The target is an HTH LytTR-type domain-containing protein from Lactobacillaceae.

Target sequence: MKINCHVDPNISEEHGELWIKKMTPAINELLQKLTQSENSLWCHYQSQIYSINFEDIYSLEVANRDINVYTEKQQLIYNDRLSNLKTDLPNYFIEASRSAIFNCQHIDHLELLDNGLIDVVLTNKHRVQISRRNIKTLKERLGI

Starting minibinder sequence: RVIVETEEDLRRAKHSARMRVFAIYEKYPDDLEMLMEALRELAEEYPEVVRLEDPDKNIFILNF

Backbone model:
């Protein structure tokens, strides 16, 4: 990446523009440091990139080597493995399975199914099935 | 002084019912018939916390 830096004491505020071929975890980390926004994720929607606050993320689900990022009304894409992203998530994110993580702040209810499985139903109507081994974490986060 | 304790008591009862749902779920990991029977009994006792969504599907809703 080529970067030109100009020092000018007369500017009213510091600013910059970045042209990238694709969003990567390394670039996402750089943008977070530059904006001092450690509570957000830079996600793709169509040909644009949006900063999405972690609190506005409902679930993260593996798809085609990328991560589908679901918000209240949108589906965006983050280019990384879920295992790598998991280490940067706030503690209100709960692993449901190896392919899915959800935000427990957005739980609407649980459905206990007749096959003994549990669906987590989020307030955006999205469903994430939680494995038995991950239920302990859910109980801890709910104070149960 | 009863008013404050009454509201707290209701909250504790709902919390206890949620704990019972997960205790039942953990008690019967391999016995779905016993799991469903125990959840039906709990849903009669605590309908605000546990509800049978559809008798034909045996799906239980756990509310928060």
């Amino acid at each position: 990446m080529k970067i030109n830096c100009h020092v000018d004491p007369n500017i009213s505020e510091e600013h910059g523009e970045l042209w990238i071929k694709k969003m990567t975890p390394a670039i996402n980390e750089l943008l977070q440091k530059l904006t001092q926004s450690e509570n957000s994720l830079w996600c793709h929607y169509q040909s644009q990139i949006y900063s999405i606050n972690f609190e506005d993320i409902y679930s993260l689900e593996v798809a085609n080597r990328d991560i589908n990022v679901y918000t209240e009304k949108q589906q965006l894409i983050y280019n990384d493995r879920l295992s790598n992203l998991k280490t940067d998530l706030p503690n209100y994110f709960i692993e449901a399975s190896r392919s899915a993580i959800f935000n427990c702040q957005h739980i609407d209810h649980l459905e206990l199914l007749d096959n003994g499985l549990i669906d987590v139903v989020l307030t955006n109507k999205h469903r994430v099935q939680i494995s038995r081994r991950n239920i302990k974490t859910l109980k801890e986060r709910l104070g149960i | 002084r009863v008013i404050v304790e009454t509201e707290e008591d209701l909250r504790r009862a709902k919390h206890s019912a949620r704990m019972r749902v997960f205790a039942i779920y953990e008690k019967y990991p391999d016995d779905l018939e016993m799991l469903m029977e125990a959840l039906r009994e709990l849903a009669e006792e605590y309908p605000e916390v546990v509800r049978l969504e559809d008798p034909d599907k045996n799906i239980f809703i756990l509310n928060f």

Structures and outcomes alike are computed: a prediction model's rating of the interface, rather than an experiment, settles each comparison.

What does F22D, in the binder's first helix, do to the starting design? The variant scores far below it and is dropped. The binder's Phe22 rests against the target's Ile135, Lys139 and Ile144, whereas with aspartate the binder cannot be placed reliably. A short, charged side chain is probably a poor substitute for a ring on this largely nonpolar patch, even with a lysine nearby.

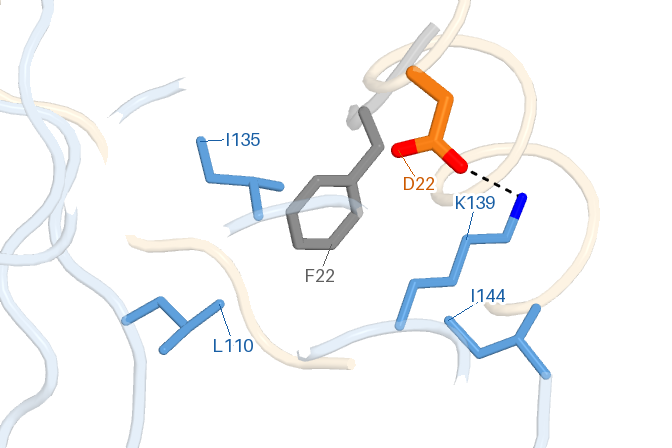
F22D with target Leu110, Ile135, Lys139 and Ile144; close-ups show the old side chain in gray, the new one in orange and target residues in blue. These views use one predicted model apiece and draw its polar contacts as dashes; the description keeps to bonds found in a majority of the models.

How does Y28D fare, in the loop after the binder's first helix? The modelled interface deteriorates sharply, so Tyr28 stays. The tyrosine only grazes the target's Arg132, yet the aspartate variant yields no trustworthy arrangement of the complex. So faint a contact does not explain so large a loss.

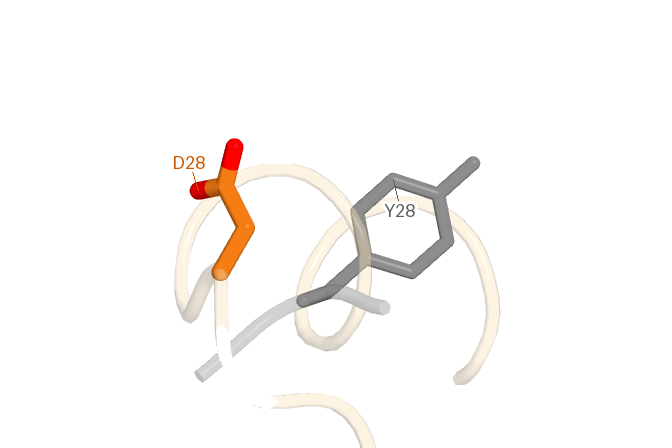
Y28D, with the variant laid onto the earlier design's pose and no target residue close enough to be drawn.

What happens when F22W enlarges the ring in the first helix? The variant scores about level with the starting design, and phenylalanine is kept. Tryptophan retains the contacts with the target's Ile135, Lys139 and Ile144 and also reaches its Leu110 and Ile118. The site seems to have room for a larger aromatic group without rewarding the extra contact.

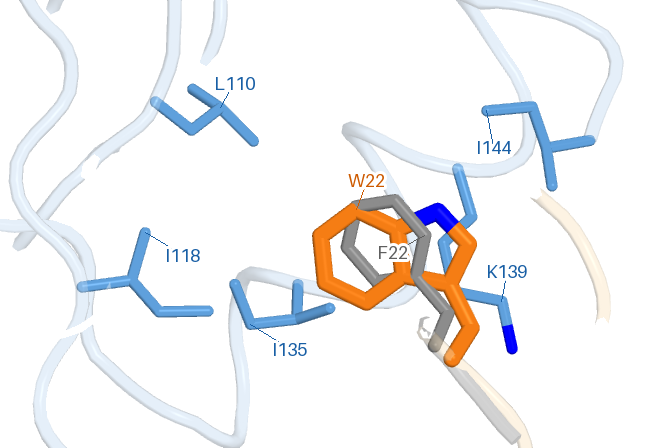
F22W among target Leu110, Ile118, Ile135, Lys139 and Ile144.

What comes of F64L, at the binder's C-terminus? The modelled interface improves, and this variant becomes the working design. Phe64 lies against the target's Ile107, Leu110 and Leu142; leucine keeps the latter two, while the binder's Phe60 gains packing against target Leu112. A smaller hydrophobic residue at the tip may let the preceding strand settle more comfortably.

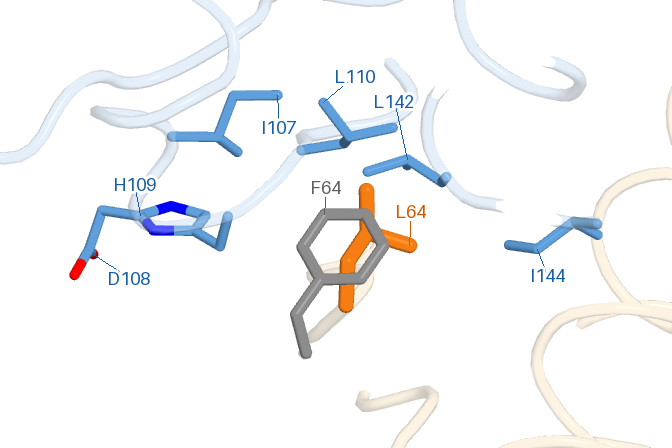
F64L with target Ile107, Asp108, His109, Leu110, Leu142 and Ile144.

How do P29E, in the loop between the helices, and R40K, in the second helix, act together? The modelled interface is essentially no better or worse, and neither is adopted. Pro29 brushes the target's Arg132, and glutamate leans on it more fully, while binder position 40 has no lasting contact as either residue. The binder's Tyr25 gains contact with target Ile135, but its Phe22 loses target Leu110, and these shifts may offset each other.

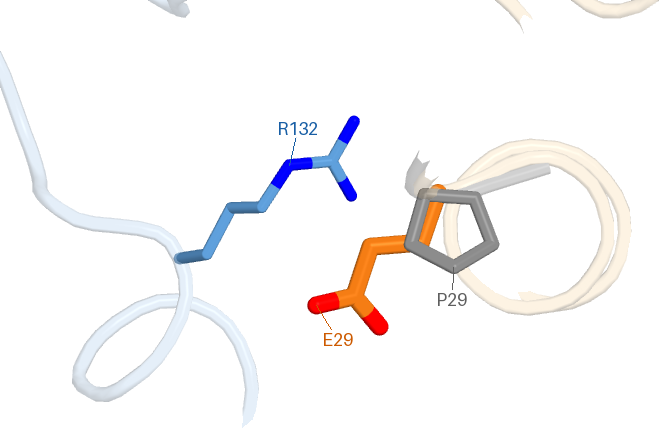
P29E beside target Arg132.

What is the effect of H15R, in the first helix? It scores above the working design and is carried forward with F64L. His15 just reaches the target's Gly143, and arginine makes no persistent target contact, so the benefit may be indirect. The binder's Val21 now meets target Leu112, and its Phe22 trades target Leu110 for Leu138 and Leu142. Meanwhile binder Tyr25 loses its packing on target Leu112 and its hydrogen bond to the backbone of target Gly116. The helix appears to sit differently on the hydrophobic surface.

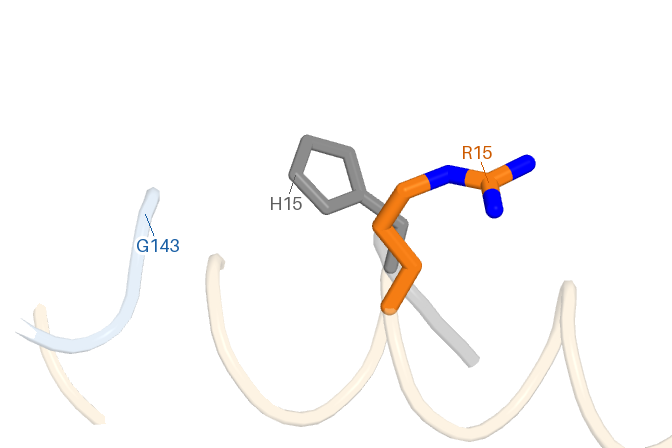
H15R near target Gly143.

Where does Y25V, further along the first helix, leave the design? It scores far below the working design, which keeps its tyrosine. Tyr25 covers the target's Ile118 and Ile135, while valine offers only a backbone hydrogen bond to target Arg132. Binder Leu35 and Ile61 pick up contacts with target Leu112 and Glu111, respectively, but binder Val21, Phe22 and Pro29 all give up contacts. Valine is probably too short to fill the space the ring occupies, and it is generally less suited to a helix.

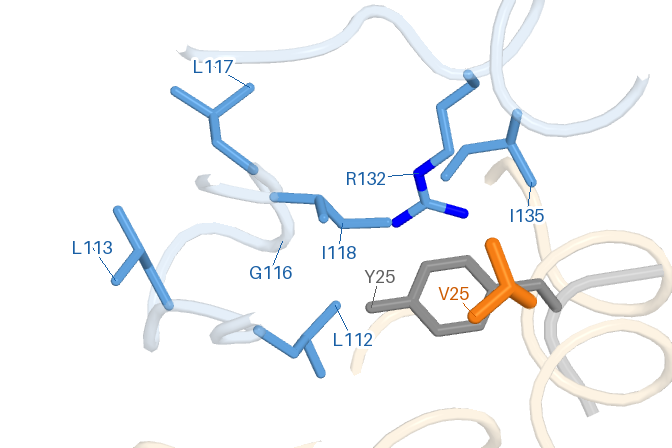
Y25V with target Leu112, Leu113, Gly116, Leu117, Ile118, Arg132 and Ile135.

What about Y25Q, which puts a polar amide at the same position? The modelled interface deteriorates severely, and the substitution is set aside. Where tyrosine sits against the target's Ile118 and Ile135, the glutamine variant has no dependable placement to inspect. Taken with valine, this suggests that neither a small nonpolar group nor a flexible hydrogen-bonding one can stand in for the aromatic side chain.

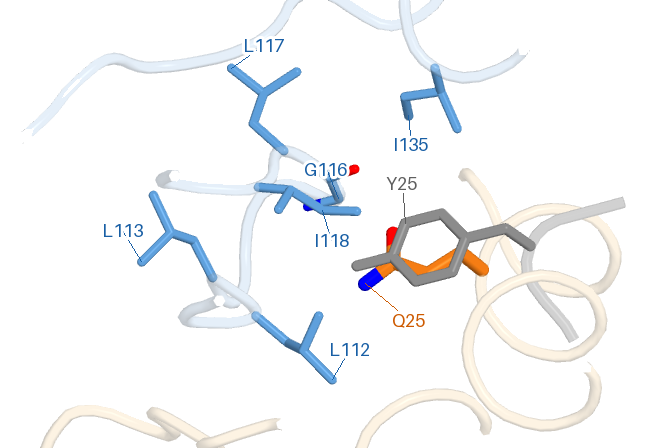
Y25Q with target Leu112, Leu113, Gly116, Leu117, Ile118 and Ile135.

How does the design respond to L39A, in the second helix? The result falls far below the working design, so Leu39 remains. Leucine presses against the target's Leu112, which alanine scarcely reaches. Binder Val21 also loses that residue and binder Met36 loses target Leu113, although the hydrogen bond from binder Tyr25 to target Gly116 returns. The likely cost is thinner hydrophobic cover around the target's Leu112.

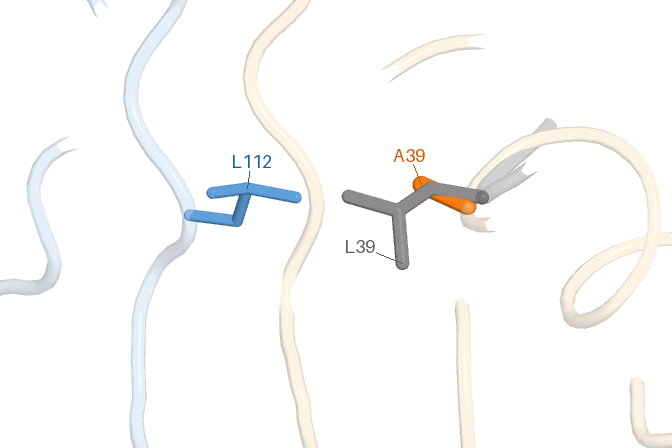
L39A next to target Leu112.

What follows from pairing L35S with L39M, both in the second helix? The modelled interface deteriorates greatly, and both leucines stay. The binder's Leu35 lightly touches target Gly116, and serine has no stable target contact. Methionine at position 39 still meets target Leu112, though binder Met36 loses target Leu113. Serine may weaken the binder's hydrophobic interior, or methionine may fit less snugly; this trial cannot separate the two.

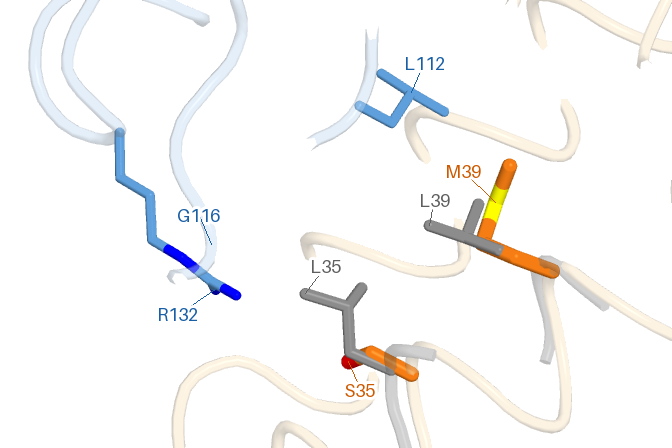
L39M and L35S with target Leu112, Gly116 and Arg132.

What does F22Y do by adding a hydroxyl to the ring in the first helix? The variant scores below the working design and is not kept. Phe22 here contacts the target's Ile135, Leu138, Lys139, Leu142 and Ile144, and tyrosine loses both leucines. Binder Tyr25 gains contacts, while binder Val21, Pro29 and Met36 lose some. Since the larger tryptophan is tolerated in the starting design, the trouble is more plausibly a polar tip in a nonpolar pocket than size alone.

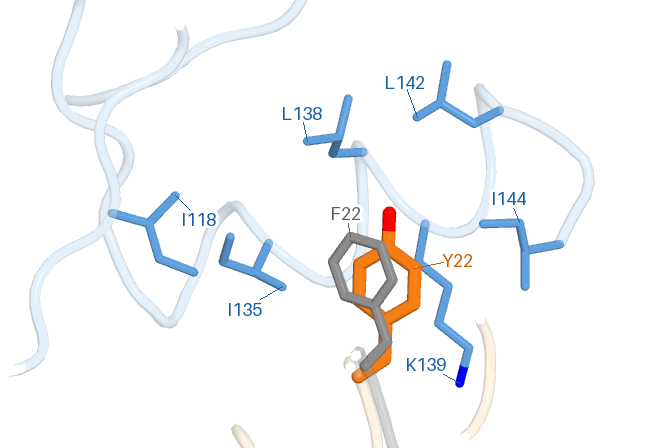
F22Y among target Ile118, Ile135, Leu138, Lys139, Leu142 and Ile144.

How does E26D, late in the first helix, compare? It scores about the same as the working design, which retains glutamate. Either acid forms a salt bridge with the target's Lys139, and the loss of contact between binder Met36 and target Leu113 brings no evident penalty. The charge pair apparently tolerates a shorter side chain, perhaps because lysine is flexible.

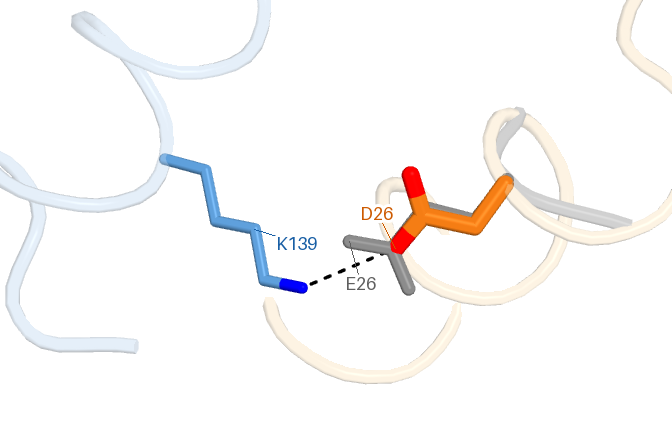
E26D beside target Lys139.

What happens with L62I, in the binder's second strand? The modelled interface deteriorates, and leucine is retained. Both residues form a backbone-to-backbone hydrogen bond with the target's Leu110 and rest against it, and isoleucine also reaches target Leu112. The contacts do not account for the decline, though branching closer to the backbone may fit less well here.

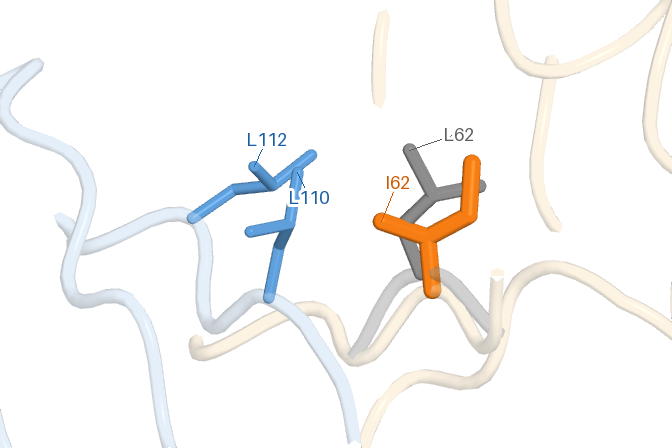
L62I with target Leu110 and Leu112.

What results from F22M in the first helix together with K57D in the loop before the second strand? The pair scores far below the working design and is discarded. Methionine keeps the target's Lys139 and Ile144 but gives up its Ile135, Leu138 and Leu142, and binder Met36 loses target Leu113. Binder position 57 only skims target Asp114 before and after, but aspartate brings like charges near each other. Either an underfilled pocket or repulsion could contribute, and neither substitution is tested alone.

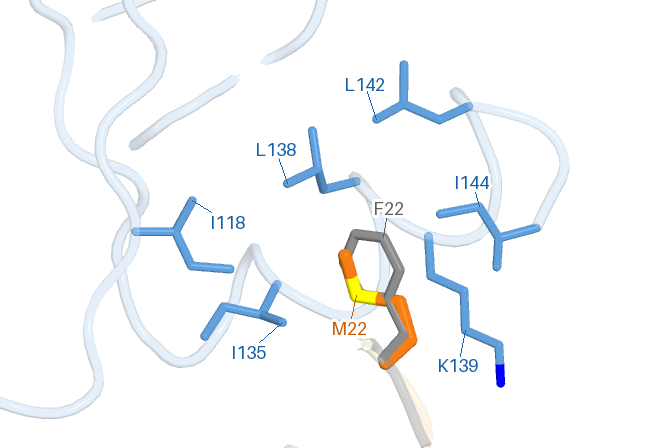
F22M among target Ile118, Ile135, Leu138, Lys139, Leu142 and Ile144.

How does F60V, in the second strand, turn out? It scores below the working design, so Phe60 stays. Valine preserves both the backbone hydrogen bond and the packing with the target's Leu112, while binder Met36 loses target Leu113. That same loss accompanies E26D without harm, so it is a weak explanation. The larger ring may help support the binder's own fold next to the interface.

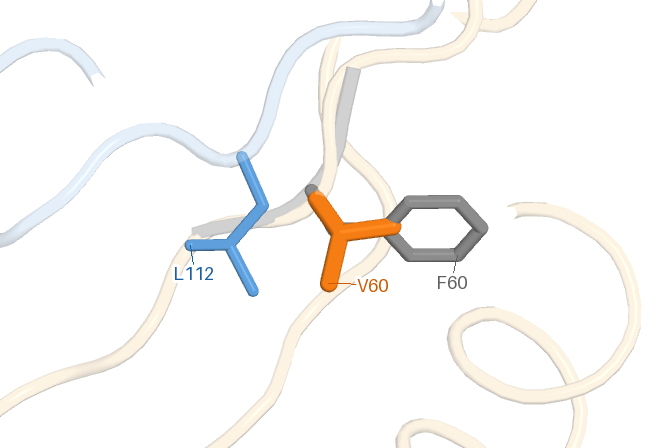
F60V next to target Leu112.

What do the loop substitutions P29E and V49P do in combination? The modelled interface deteriorates steeply, and neither is taken up. Glutamate keeps the backbone hydrogen bond that Pro29 makes to the target's Arg132, binder position 49 has no sustained target contact either way, and binder Tyr25 regains its bond to target Gly116. These contacts do not explain the drop. Because P29E is harmless alongside R40K, suspicion falls on Pro49, which could distort the binder by restricting its backbone.

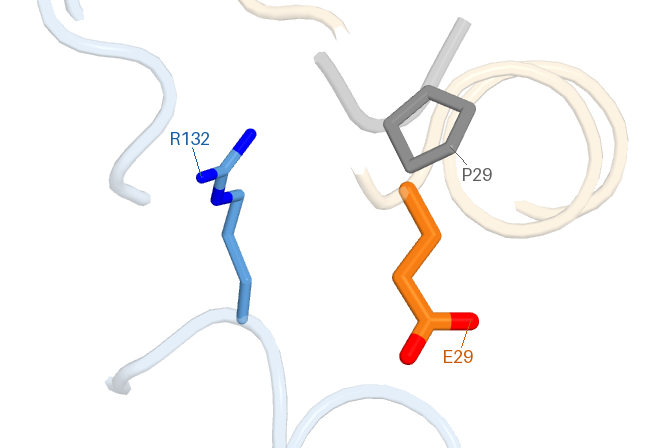
P29E near target Arg132.

And what if the loop substitution P29E is paired with R18M, in the first helix? The modelled interface improves, and both enter the working design. Methionine lies against the target's Ile144 as arginine does, while Glu29 exchanges the backbone hydrogen bond to target Arg132 for packing against it. Binder Tyr25 gains contact with target Leu112 and Arg132 and recovers its bond to the backbone of target Gly116. In exchange, binder Val21 leaves target Leu112, and binder Phe22 leaves target Leu138 and Leu142. An uncharged side chain plausibly suits the isoleucine, and an acid the arginine. The earlier P29E pairings hint that methionine matters, but no variant isolates it.

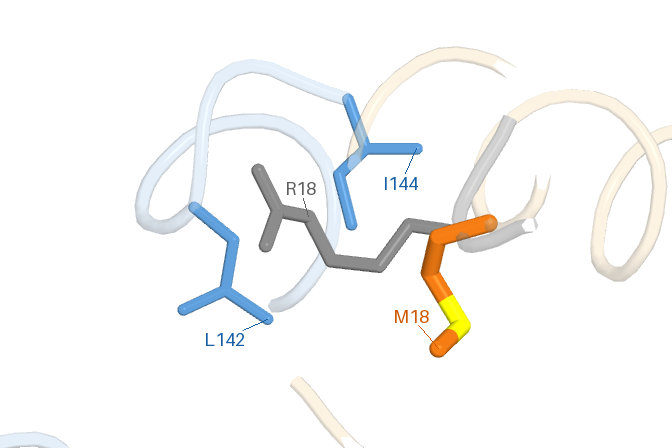
R18M with target Leu142 and Ile144.

What does R51L, in the binder's first strand, bring? It scores far below the working design, and Arg51 is kept. Neither residue holds a contact with the target, yet the interface shifts: binder Tyr25 loses its bond to target Gly116, and both it and binder Glu29 stop packing against target Arg132. Binder Val21 and Phe22 regain target Leu112 and Leu138, respectively, and binder Glu29 gains a backbone hydrogen bond to target Arg132. The effect is presumably indirect, perhaps passing through the binder's fold.

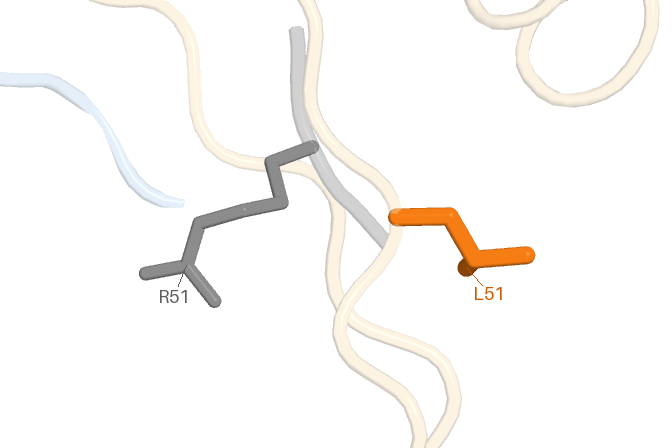
R51L, with the old binder laid onto the new pose and no target residue close enough to be drawn.

The best design overall carries H15R, R18M, P29E and F64L. It scores far above the starting design, and its interface is predicted with confidence.

Final minibinder sequence: RVIVETEEDLRRAKRSAMMRVFAIYEKYEDDLEMLMEALRELAEEYPEVVRLEDPDKNIFILNL

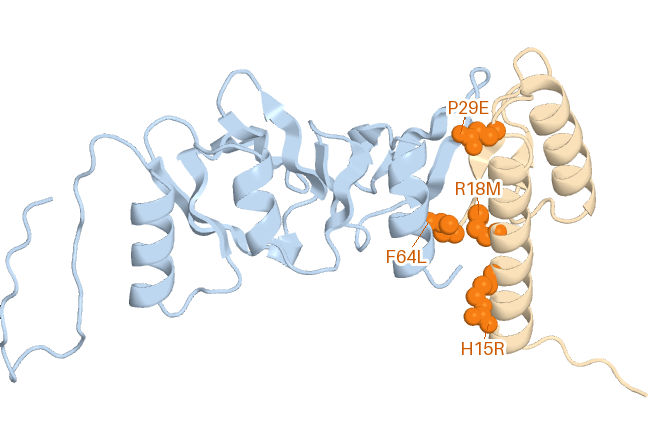
The whole final complex, with the target in pale blue, the binder in pale orange and side chains that differ from the start as orange spheres.

Against this target, the predictions favor a binder that covers a hydrophobic surface with helical side chains and pairs a strand with the target's backbone. Aromatic residues carry the first helix: phenylalanine at binder position 22, with tryptophan tolerated, against target Ile135, Lys139 and Ile144, and tyrosine at 25 against target Ile118 and Ile135, within reach of the target's Gly116 backbone. Binder Leu39 supplies nonpolar bulk over target Leu112. Binder Phe60 and Leu62 make the backbone hydrogen bonds to target Leu112 and Leu110, and leucine is preferred to phenylalanine at 64.

Around this core, the predictions favor arginine at binder position 15 and, as a pair, methionine at 18 beside target Ile144 and glutamate at 29 beside target Arg132. Either acid at 26 serves for the salt bridge to target Lys139. They disfavor aspartate or tyrosine at binder position 22, valine or glutamine at 25, alanine at 39, valine at 60 and isoleucine at 62. They also argue for keeping the binder's Tyr28, Arg51 and probably Val49, where substitutions can be costly despite little or no contact with the target.